Fitting a nanobody to a winged helix regulator

The surface this nanobody covers is mostly helical, a patch of greasy side chains bordered by lysines and glutamates. It belongs to a winged helix-turn-helix transcriptional regulator from a Candidatus Woesearchaeota archaeon. All structures and binding effects here come from computation, and none from measurement.

The target, possibly one domain of the protein: MIHEIFTKKNIEILMFLSKESVHIRDIADILHISPGKVHSAVQLFKKYKLVTERKKKNLKIIELNNNSLLWKKIKQLLEMEVKK

The starting nanobody: QVQLVESGGGLVQAGGSLRLSCAVSGRTLGIGAMGWFRQAPGKEREFVATIDVYLDVTLYADSVKGRFTISRDTAKNMVFLQMNSLKIEDTALYYCAVSLLDLSRDYTKPEDYDYWGQGTQVTVSS

The two are predicted to dock like this:
Amino acid sequence: MIHEIFTKKNIEILMFLSKESVHIRDIADILHISPGKVHSAVQLFKKYKLVTERKKKNLKIIELNNNSLLWKKIKQLLEMEVKK
Amino acid sequence: QVQLVESGGGLVQAGGSLRLSCAVSGRTLGIGAMGWFRQAPGKEREFVATIDVYLDVTLYADSVKGRFTISRDTAKNMVFLQMNSLKIEDTALYYCAVSLLDLSRDYTKPEDYDYWGQGTQVTVSS
């Protein structure tokens, strides 16, 4: 269900990925989220086509799909909250 | 892990302008906001301006709106505060600060910020 995306940690992961293309372990380390929870979030994001995954040597790099209409709408909502 | 160095403070006459700079170094991934605070003698540290790094949204204290502009240079990891139409009450020690990304923070309070510079003095004379 799409509402599962809207947790504090999931949105923080998306915001981070909007500016950084990183290995999945770096997400966990930088944001202080367990690797298991990051893995679950990434699988959810892939289901909704919010992120793509590519291999660089033996590392999985996670990139936000900037063309995602869903991401564009999420970003607009976040911008509205900050600008209040 | 993050170091902040302010510069550009000094003595300026009322109505004048000054540009503050802050160089941010160290582990800069995951910074969610970069801001400026100030502290006058005998007063608490107060919010001046901040920029949300991921949304590129700026916020200002009411006392500085229209006079001050916060900006950043992403490539150089720098944040700036352009101060125009300076008043005597703007006299303070100005601090650069950064906050890690955290959606529970509104980034307008000193307790929201994880790393602080040593400050640069701004003195406005009549």

Numbering runs sequentially along each chain. The binder's CDR2 loop lies over the target's Met15, Lys19 and Val82, CDR3 meets Lys8, Ile11, Glu12 and Met15, and CDR1 reaches Glu20, Asp29 and Ile30. Edits are always to the binder, and each round builds on and is compared with the reference, the best design so far.

Round 1 makes Lys109Arg and Asp112Asn, at CDR3 positions with no steady target contact. Computed binding goes up, and this becomes the reference. Neither new residue engages the target, but the binder's Val57 now packs against the target's Glu79. The effect is probably indirect, and the credit cannot be divided.

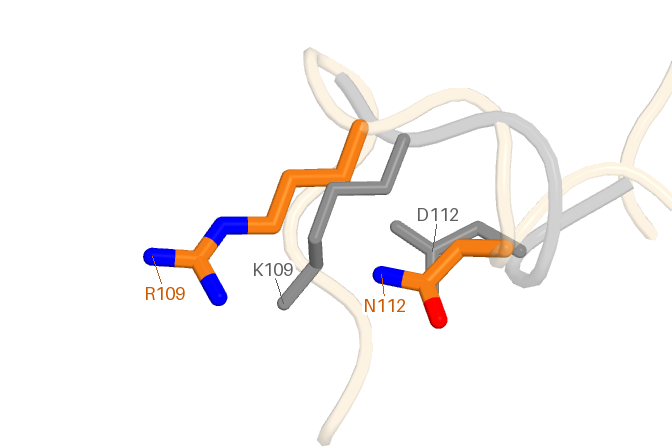
Lys109Arg and Asp112Asn, with old side chains gray and new ones orange; target residues, blue in these close-ups, are too distant to appear. Dashes in these pictures mark polar contacts in a single prediction; the text follows the consensus of the predictions, so the two can differ.

Round 2 tries Leu101Phe in CDR3, where leucine rests on the target's Glu12 and Met15. Computed binding goes down. The ring keeps both partners and adds the target's Leu31, so extra reach is not enough; leucine's smaller, branched shape may fit better.

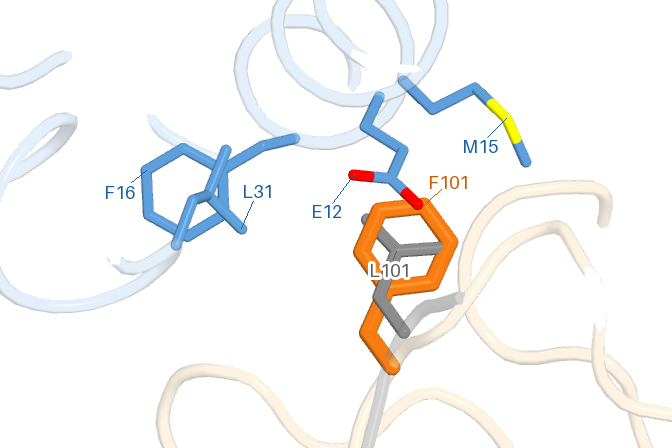
Leu101Phe with the target's Glu12, Met15, Phe16 and Leu31.

Round 3 pairs Val53Tyr in CDR2 with Leu103Met in CDR3. In the reference, the valine only grazes the target's Lys19, while the leucine packs on Ile11, Glu12 and Met15 and makes a backbone hydrogen bond with Glu12. The pair lowers computed binding. Tyrosine gains packing and a backbone hydrogen bond with Lys19, but methionine loses Met15. That lost hydrophobic contact may matter, though either edit could be responsible.

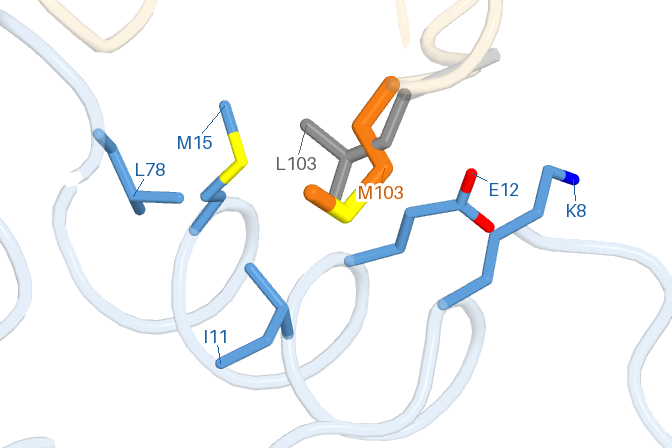
Leu103Met with the target's Ile11, Glu12 and Met15.

Round 4 brings Leu29Phe and Asp102Leu. The CDR1 leucine lies against the target's Glu20 and Ile30, and the CDR3 aspartate forms a salt bridge with Lys8, close to the like-charged Glu12. Computed binding falls steeply, and no reliable pose emerges. Leucine cannot make that salt bridge, a plausible cost, but the larger ring may also contribute.

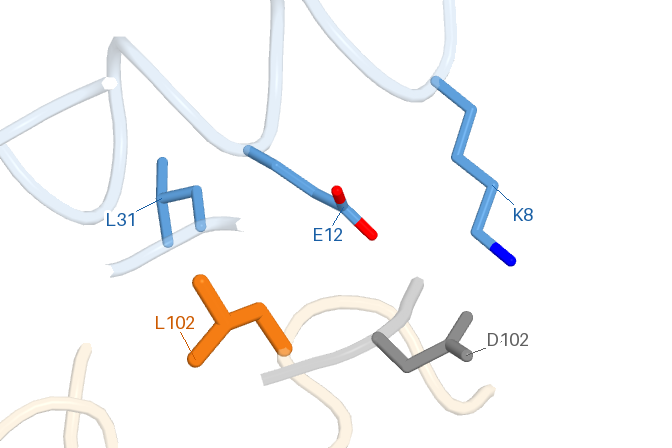
Asp102Leu with the target's Lys8, Glu12 and Leu31.

Round 5 combines Gly30Arg with Leu103Ile. The CDR1 glycine brushes the target's Phe16 and Ile30, and the leucine sits on Ile11, Glu12 and Met15. Down goes computed binding, by a wide margin. The binder's placement is uncertain, so crowding by arginine or a misfit from isoleucine's earlier branch are only guesses.

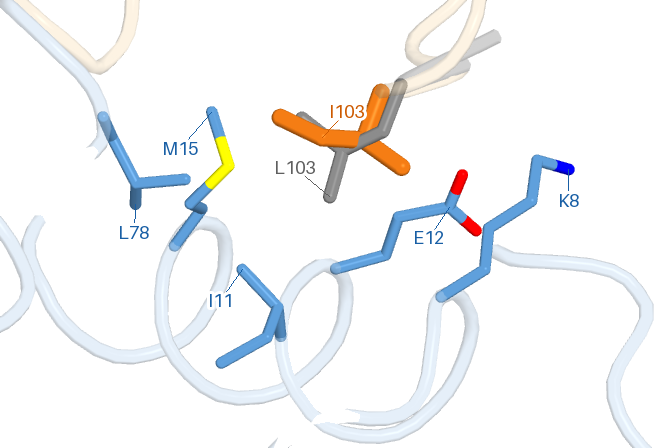
Leu103Ile, overlaid on the reference pose, with the target's Ile11, Glu12 and Met15.

Round 6 changes that same glycine, next to the target's Phe16 and Ile30, with the single edit Gly30His. Computed binding drops sharply. Histidine packs on the target's Ile30 and Leu31, but the binder's Leu29 loses the target's Glu20. The loop seems to need glycine's small size or backbone freedom.

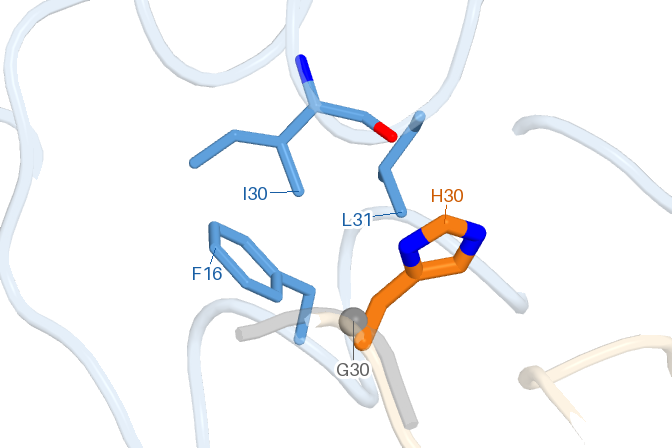
Gly30His with the target's Phe16, Ile30 and Leu31.

Round 7 replaces three leucines through Leu29Phe, Leu55Met and Leu101Gln. The first touches the target's Glu20 and Ile30, the second, in CDR2, nestles among Met15, Leu78, Glu79 and Val82, and the third touches Glu12 and Met15. The result is a large fall in computed binding. With no trustworthy pose, the likely but unproven cause is disturbed packing across all three loops.

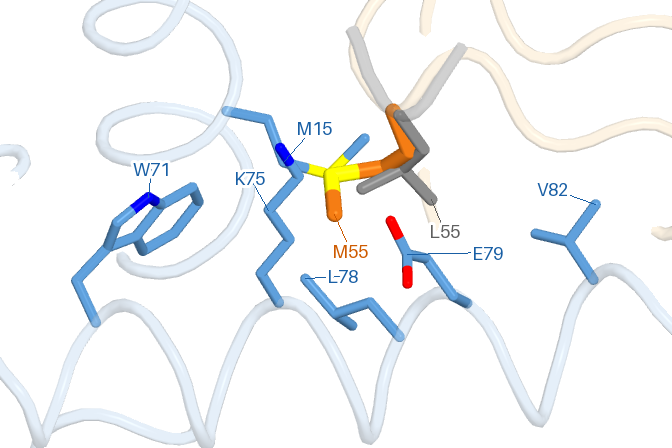
Leu55Met with the target's Met15, Leu78, Glu79 and Val82.

Round 8 tests Leu29Pro, Tyr54Trp and Val57Asp. The leucine contacts the target's Glu20 and Ile30; in CDR2, the tyrosine covers Met15, Phe16 and Lys19, and the valine meets Glu79, Val82 and Lys83. Computed binding goes far down, leaving the pose unresolved. Proline may constrain the loop, tryptophan may crowd its site, and aspartate may repel Glu79.

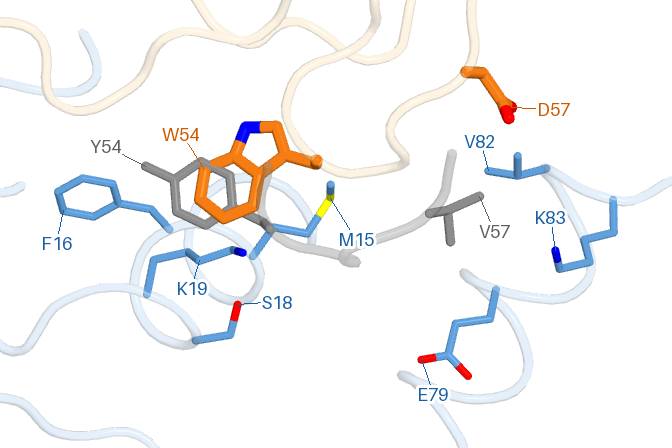
Tyr54Trp and Val57Asp with the target's Met15, Phe16, Lys19, Glu79, Val82 and Lys83.

Round 9 makes Leu59Tyr, at a CDR2 position in slight contact with the target's Val82 and Lys83. Computed binding declines. Tyrosine packs on Val82 and hydrogen-bonds to its backbone, while the binder's Val57 loses the target's Glu79 and Lys83. The ring may suit this edge poorly, though those losses need not be the cause.

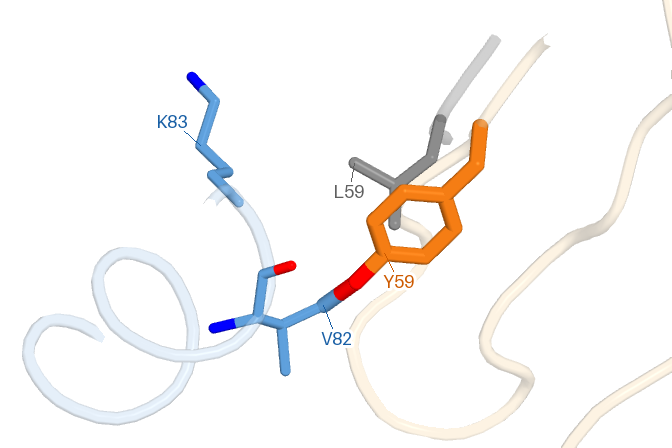
Leu59Tyr with the target's Val82 and Lys83.

Round 10 adds Arg105Lys to Gly30Arg and Leu103Ile. The CDR3 arginine has no lasting target contact, while the glycine skims the target's Phe16 and Ile30 and the leucine rests on Ile11, Glu12 and Met15. Computed binding is much lower. As in round 5, no dependable pose appears, so the shared pair probably accounts for it.

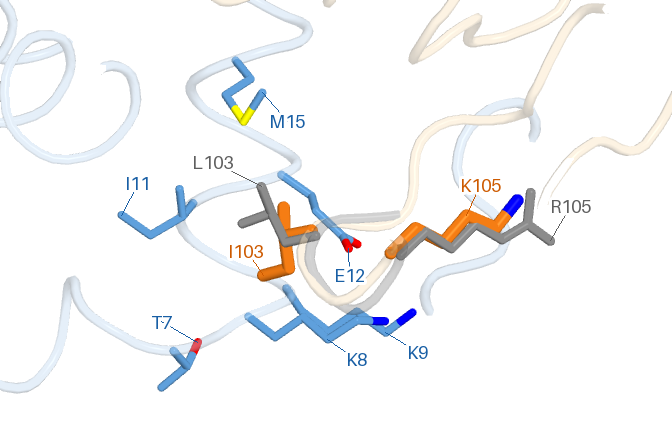
Leu103Ile and Arg105Lys, overlaid on the reference pose, with the target's Lys8, Ile11, Glu12 and Met15.

Round 11 groups Gly30Ser, Tyr54Phe and Leu55Val. The glycine borders the target's Phe16 and Ile30, the tyrosine covers Met15, Phe16 and Lys19, and the leucine spans Met15, Leu78, Glu79 and Val82. These modest changes send computed binding far down, without a settled pose. Valine may be too short for its site, but none of the edits is isolated.

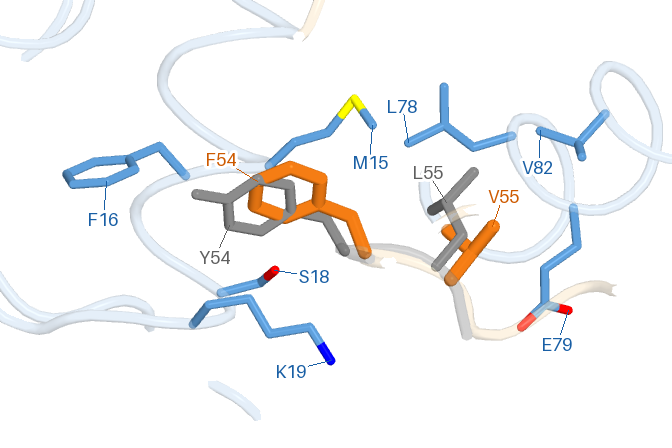
Tyr54Phe and Leu55Val with the target's Met15, Phe16, Lys19, Leu78 and Val82.

Round 12 uses Arg27Met, Tyr54Phe and Leu55Glu. In the reference, the CDR1 arginine only skirts the target's Asp29 and Ile30; the tyrosine and leucine share Met15, with the leucine also against Leu78, Glu79 and Val82. Computed binding plunges, and the binder cannot be placed with confidence. One suspect is glutamate's charge, set among hydrophobic residues and beside another acid.

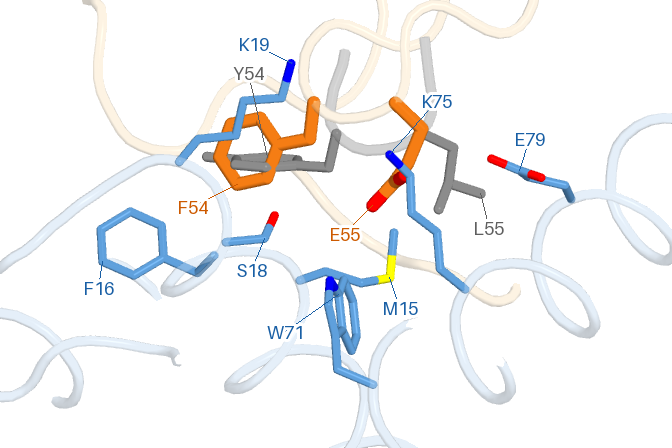
Leu55Glu and Tyr54Phe, overlaid on the reference pose, with the target's Met15, Phe16, Lys19 and Glu79.

Round 13 couples Gly30Ile, beside the target's Phe16 and Ile30, with Ser104Tyr, where the CDR3 serine grazes Lys8. Computed binding takes a large step down. Isoleucine packs on the target's Phe16, Ile30 and Leu31, and tyrosine finds no steady partner. Meanwhile the binder's Leu29 loses Glu20 and Ile30, and its Leu103 loses Met15. As with histidine, bulk at position 30 may displace neighbors.

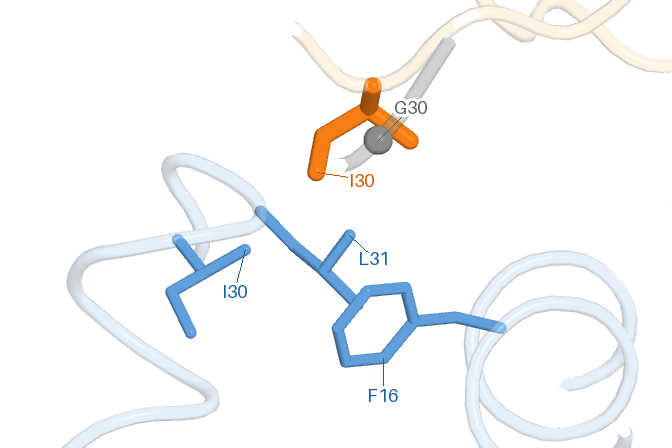
Gly30Ile with the target's Phe16, Ile30 and Leu31.

Round 14 makes Val53Leu, Leu59Gly and Ser104Ala, where the old residues lightly touch the target's Lys19, its Val82 and Lys83, and its Lys8, respectively. Computed binding falls a long way. The new leucine still grazes Lys19, glycine brushes Lys84 and alanine packs on Lys8, while the binder's Val57 loses Lys83. Such small shifts do not explain the size of the drop.

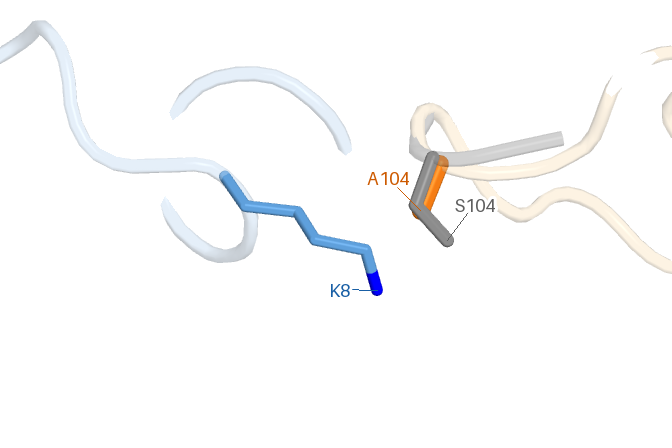
Ser104Ala with the target's Lys8.

Round 15 tries Leu29Asn, Tyr54Phe and Asp56Tyr. The leucine leans on the target's Glu20 and Ile30, the tyrosine on Met15, Phe16 and Lys19, and the CDR2 aspartate forms a salt bridge with Lys19. Computed binding drops heavily, with no convincing pose. Giving up both a charge pair and a greasy side chain could explain it, though the edits cannot be separated.

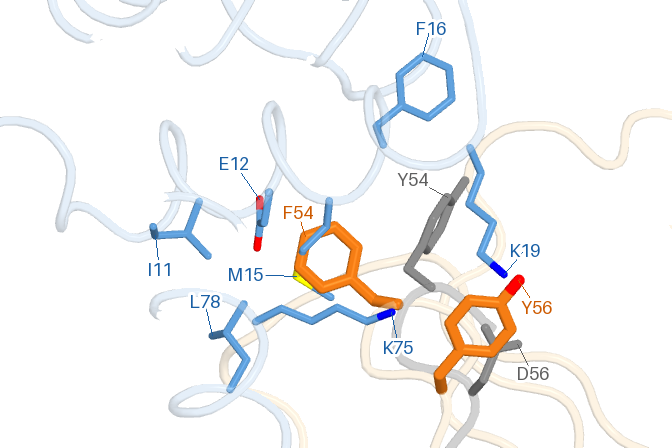
Tyr54Phe and Asp56Tyr, overlaid on the reference pose, with the target's Met15, Phe16 and Lys19.

Round 16 brings Ala33Gly in CDR1 with Ser99Gly and Leu100Tyr in CDR3, none at a position that steadily touches the target. Computed binding rises, and all three enter the reference. The new residues also stay clear of the target, so contacts offer no explanation. Together they may help the loops settle.

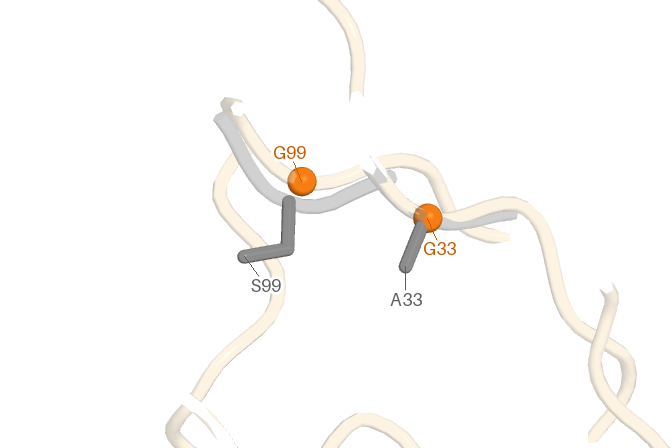
Ala33Gly and Ser99Gly, with no target residue near enough to draw.

Round 17 makes Leu55Phe alone, replacing the leucine among the target's Met15, Leu78, Glu79 and Val82. Computed binding goes down sharply. Phenylalanine keeps all four partners, but the binder's Asp56 loses its salt bridge to the target's Lys19, and its Val57 loses Glu79. The site seems matched to leucine's shape, with the ring shifting the rest of CDR2.

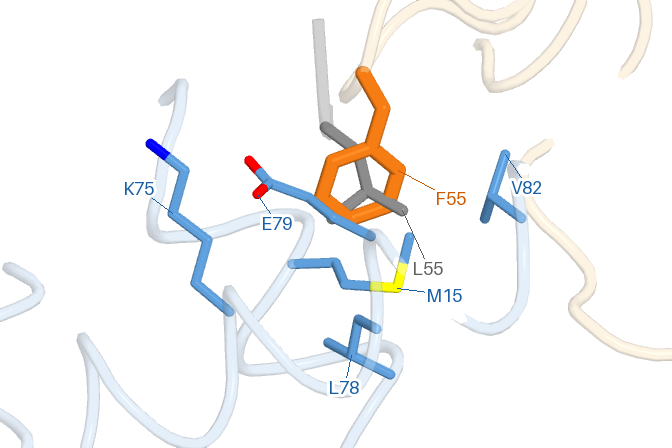
Leu55Phe with the target's Met15, Leu78, Glu79 and Val82.

Round 18 applies Leu59Tyr to the newer reference, where the leucine still just reaches the target's Val82 and Lys83. Again computed binding goes down. Tyrosine makes the same packing and hydrogen bond with Val82, this time with no losses elsewhere, so the contacts leave its cost unexplained.

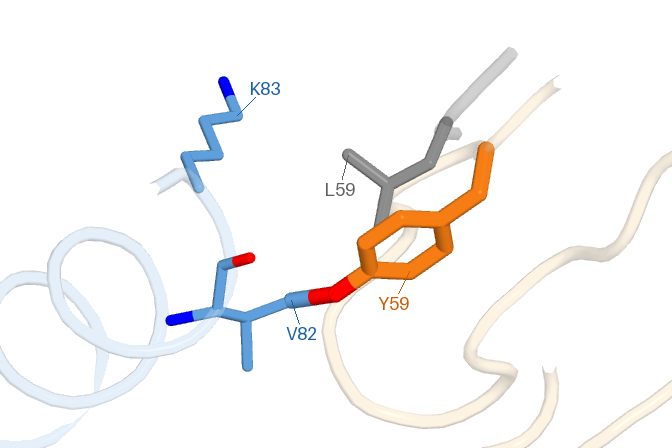
Leu59Tyr with the target's Val82 and Lys83.

Round 19 reverses a CDR3 charge with Asp106Lys, replacing an aspartate that has no steady target partner. Computed binding goes up, making this the reference. Lysine has no such partner either; a change in loop shape or longer-range electrostatics is possible, but the contacts do not say.

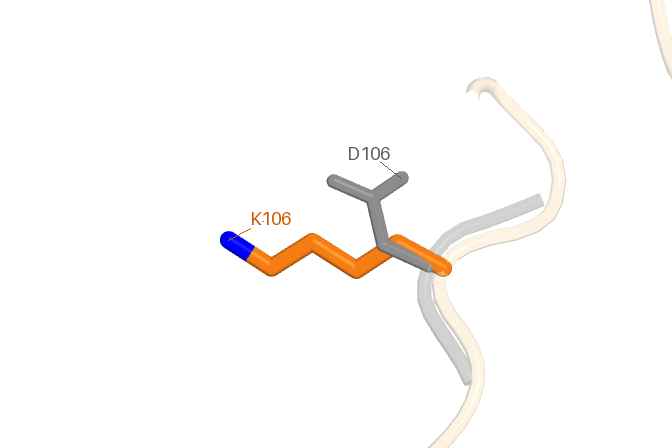
Asp106Lys, with no target residue close enough to show.

That design is the best overall, with a confidently predicted interface and computed binding far above the start. It carries Ala33Gly, Ser99Gly, Leu100Tyr, Asp106Lys, Lys109Arg and Asp112Asn, none in steady contact with the target.

The final nanobody: QVQLVESGGGLVQAGGSLRLSCAVSGRTLGIGGMGWFRQAPGKEREFVATIDVYLDVTLYADSVKGRFTISRDTAKNMVFLQMNSLKIEDTALYYCAVGYLDLSRKYTRPENYDYWGQGTQVTVSS

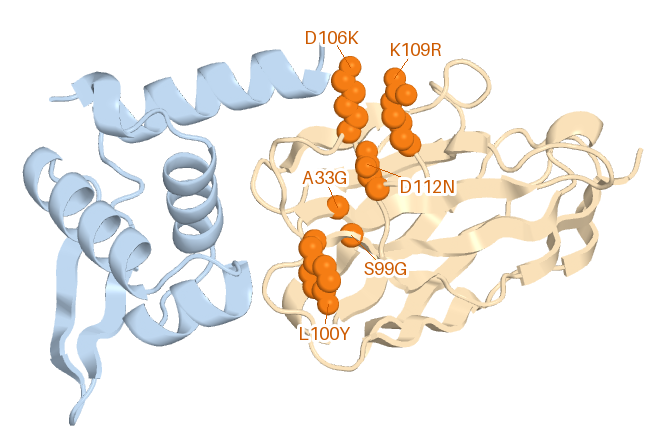
The final complex, target pale blue and binder pale orange, with side chains that differ from the start as orange spheres.

For this target, the predictions favor a hydrophobic cluster around its Met15, supplied by the binder's Tyr54, Leu55, Leu101 and Leu103. The binder's Leu29 and Val57 extend that packing toward the target's Ile30 and Val82, while its Asp56 and Asp102 pair with the target's Lys19 and Lys8. Single edits support leucine over phenylalanine at binder positions 55 and 101, glycine over histidine at 30, and leucine over tyrosine at 59; the other preferences rest on contacts and grouped edits.

The predictions argue against adding bulk at the interface just to gain contacts, and, less directly, against putting charge in the hydrophobic cluster or removing the two salt bridges. They favor keeping those side chains and tuning the loop positions that stand back from the target.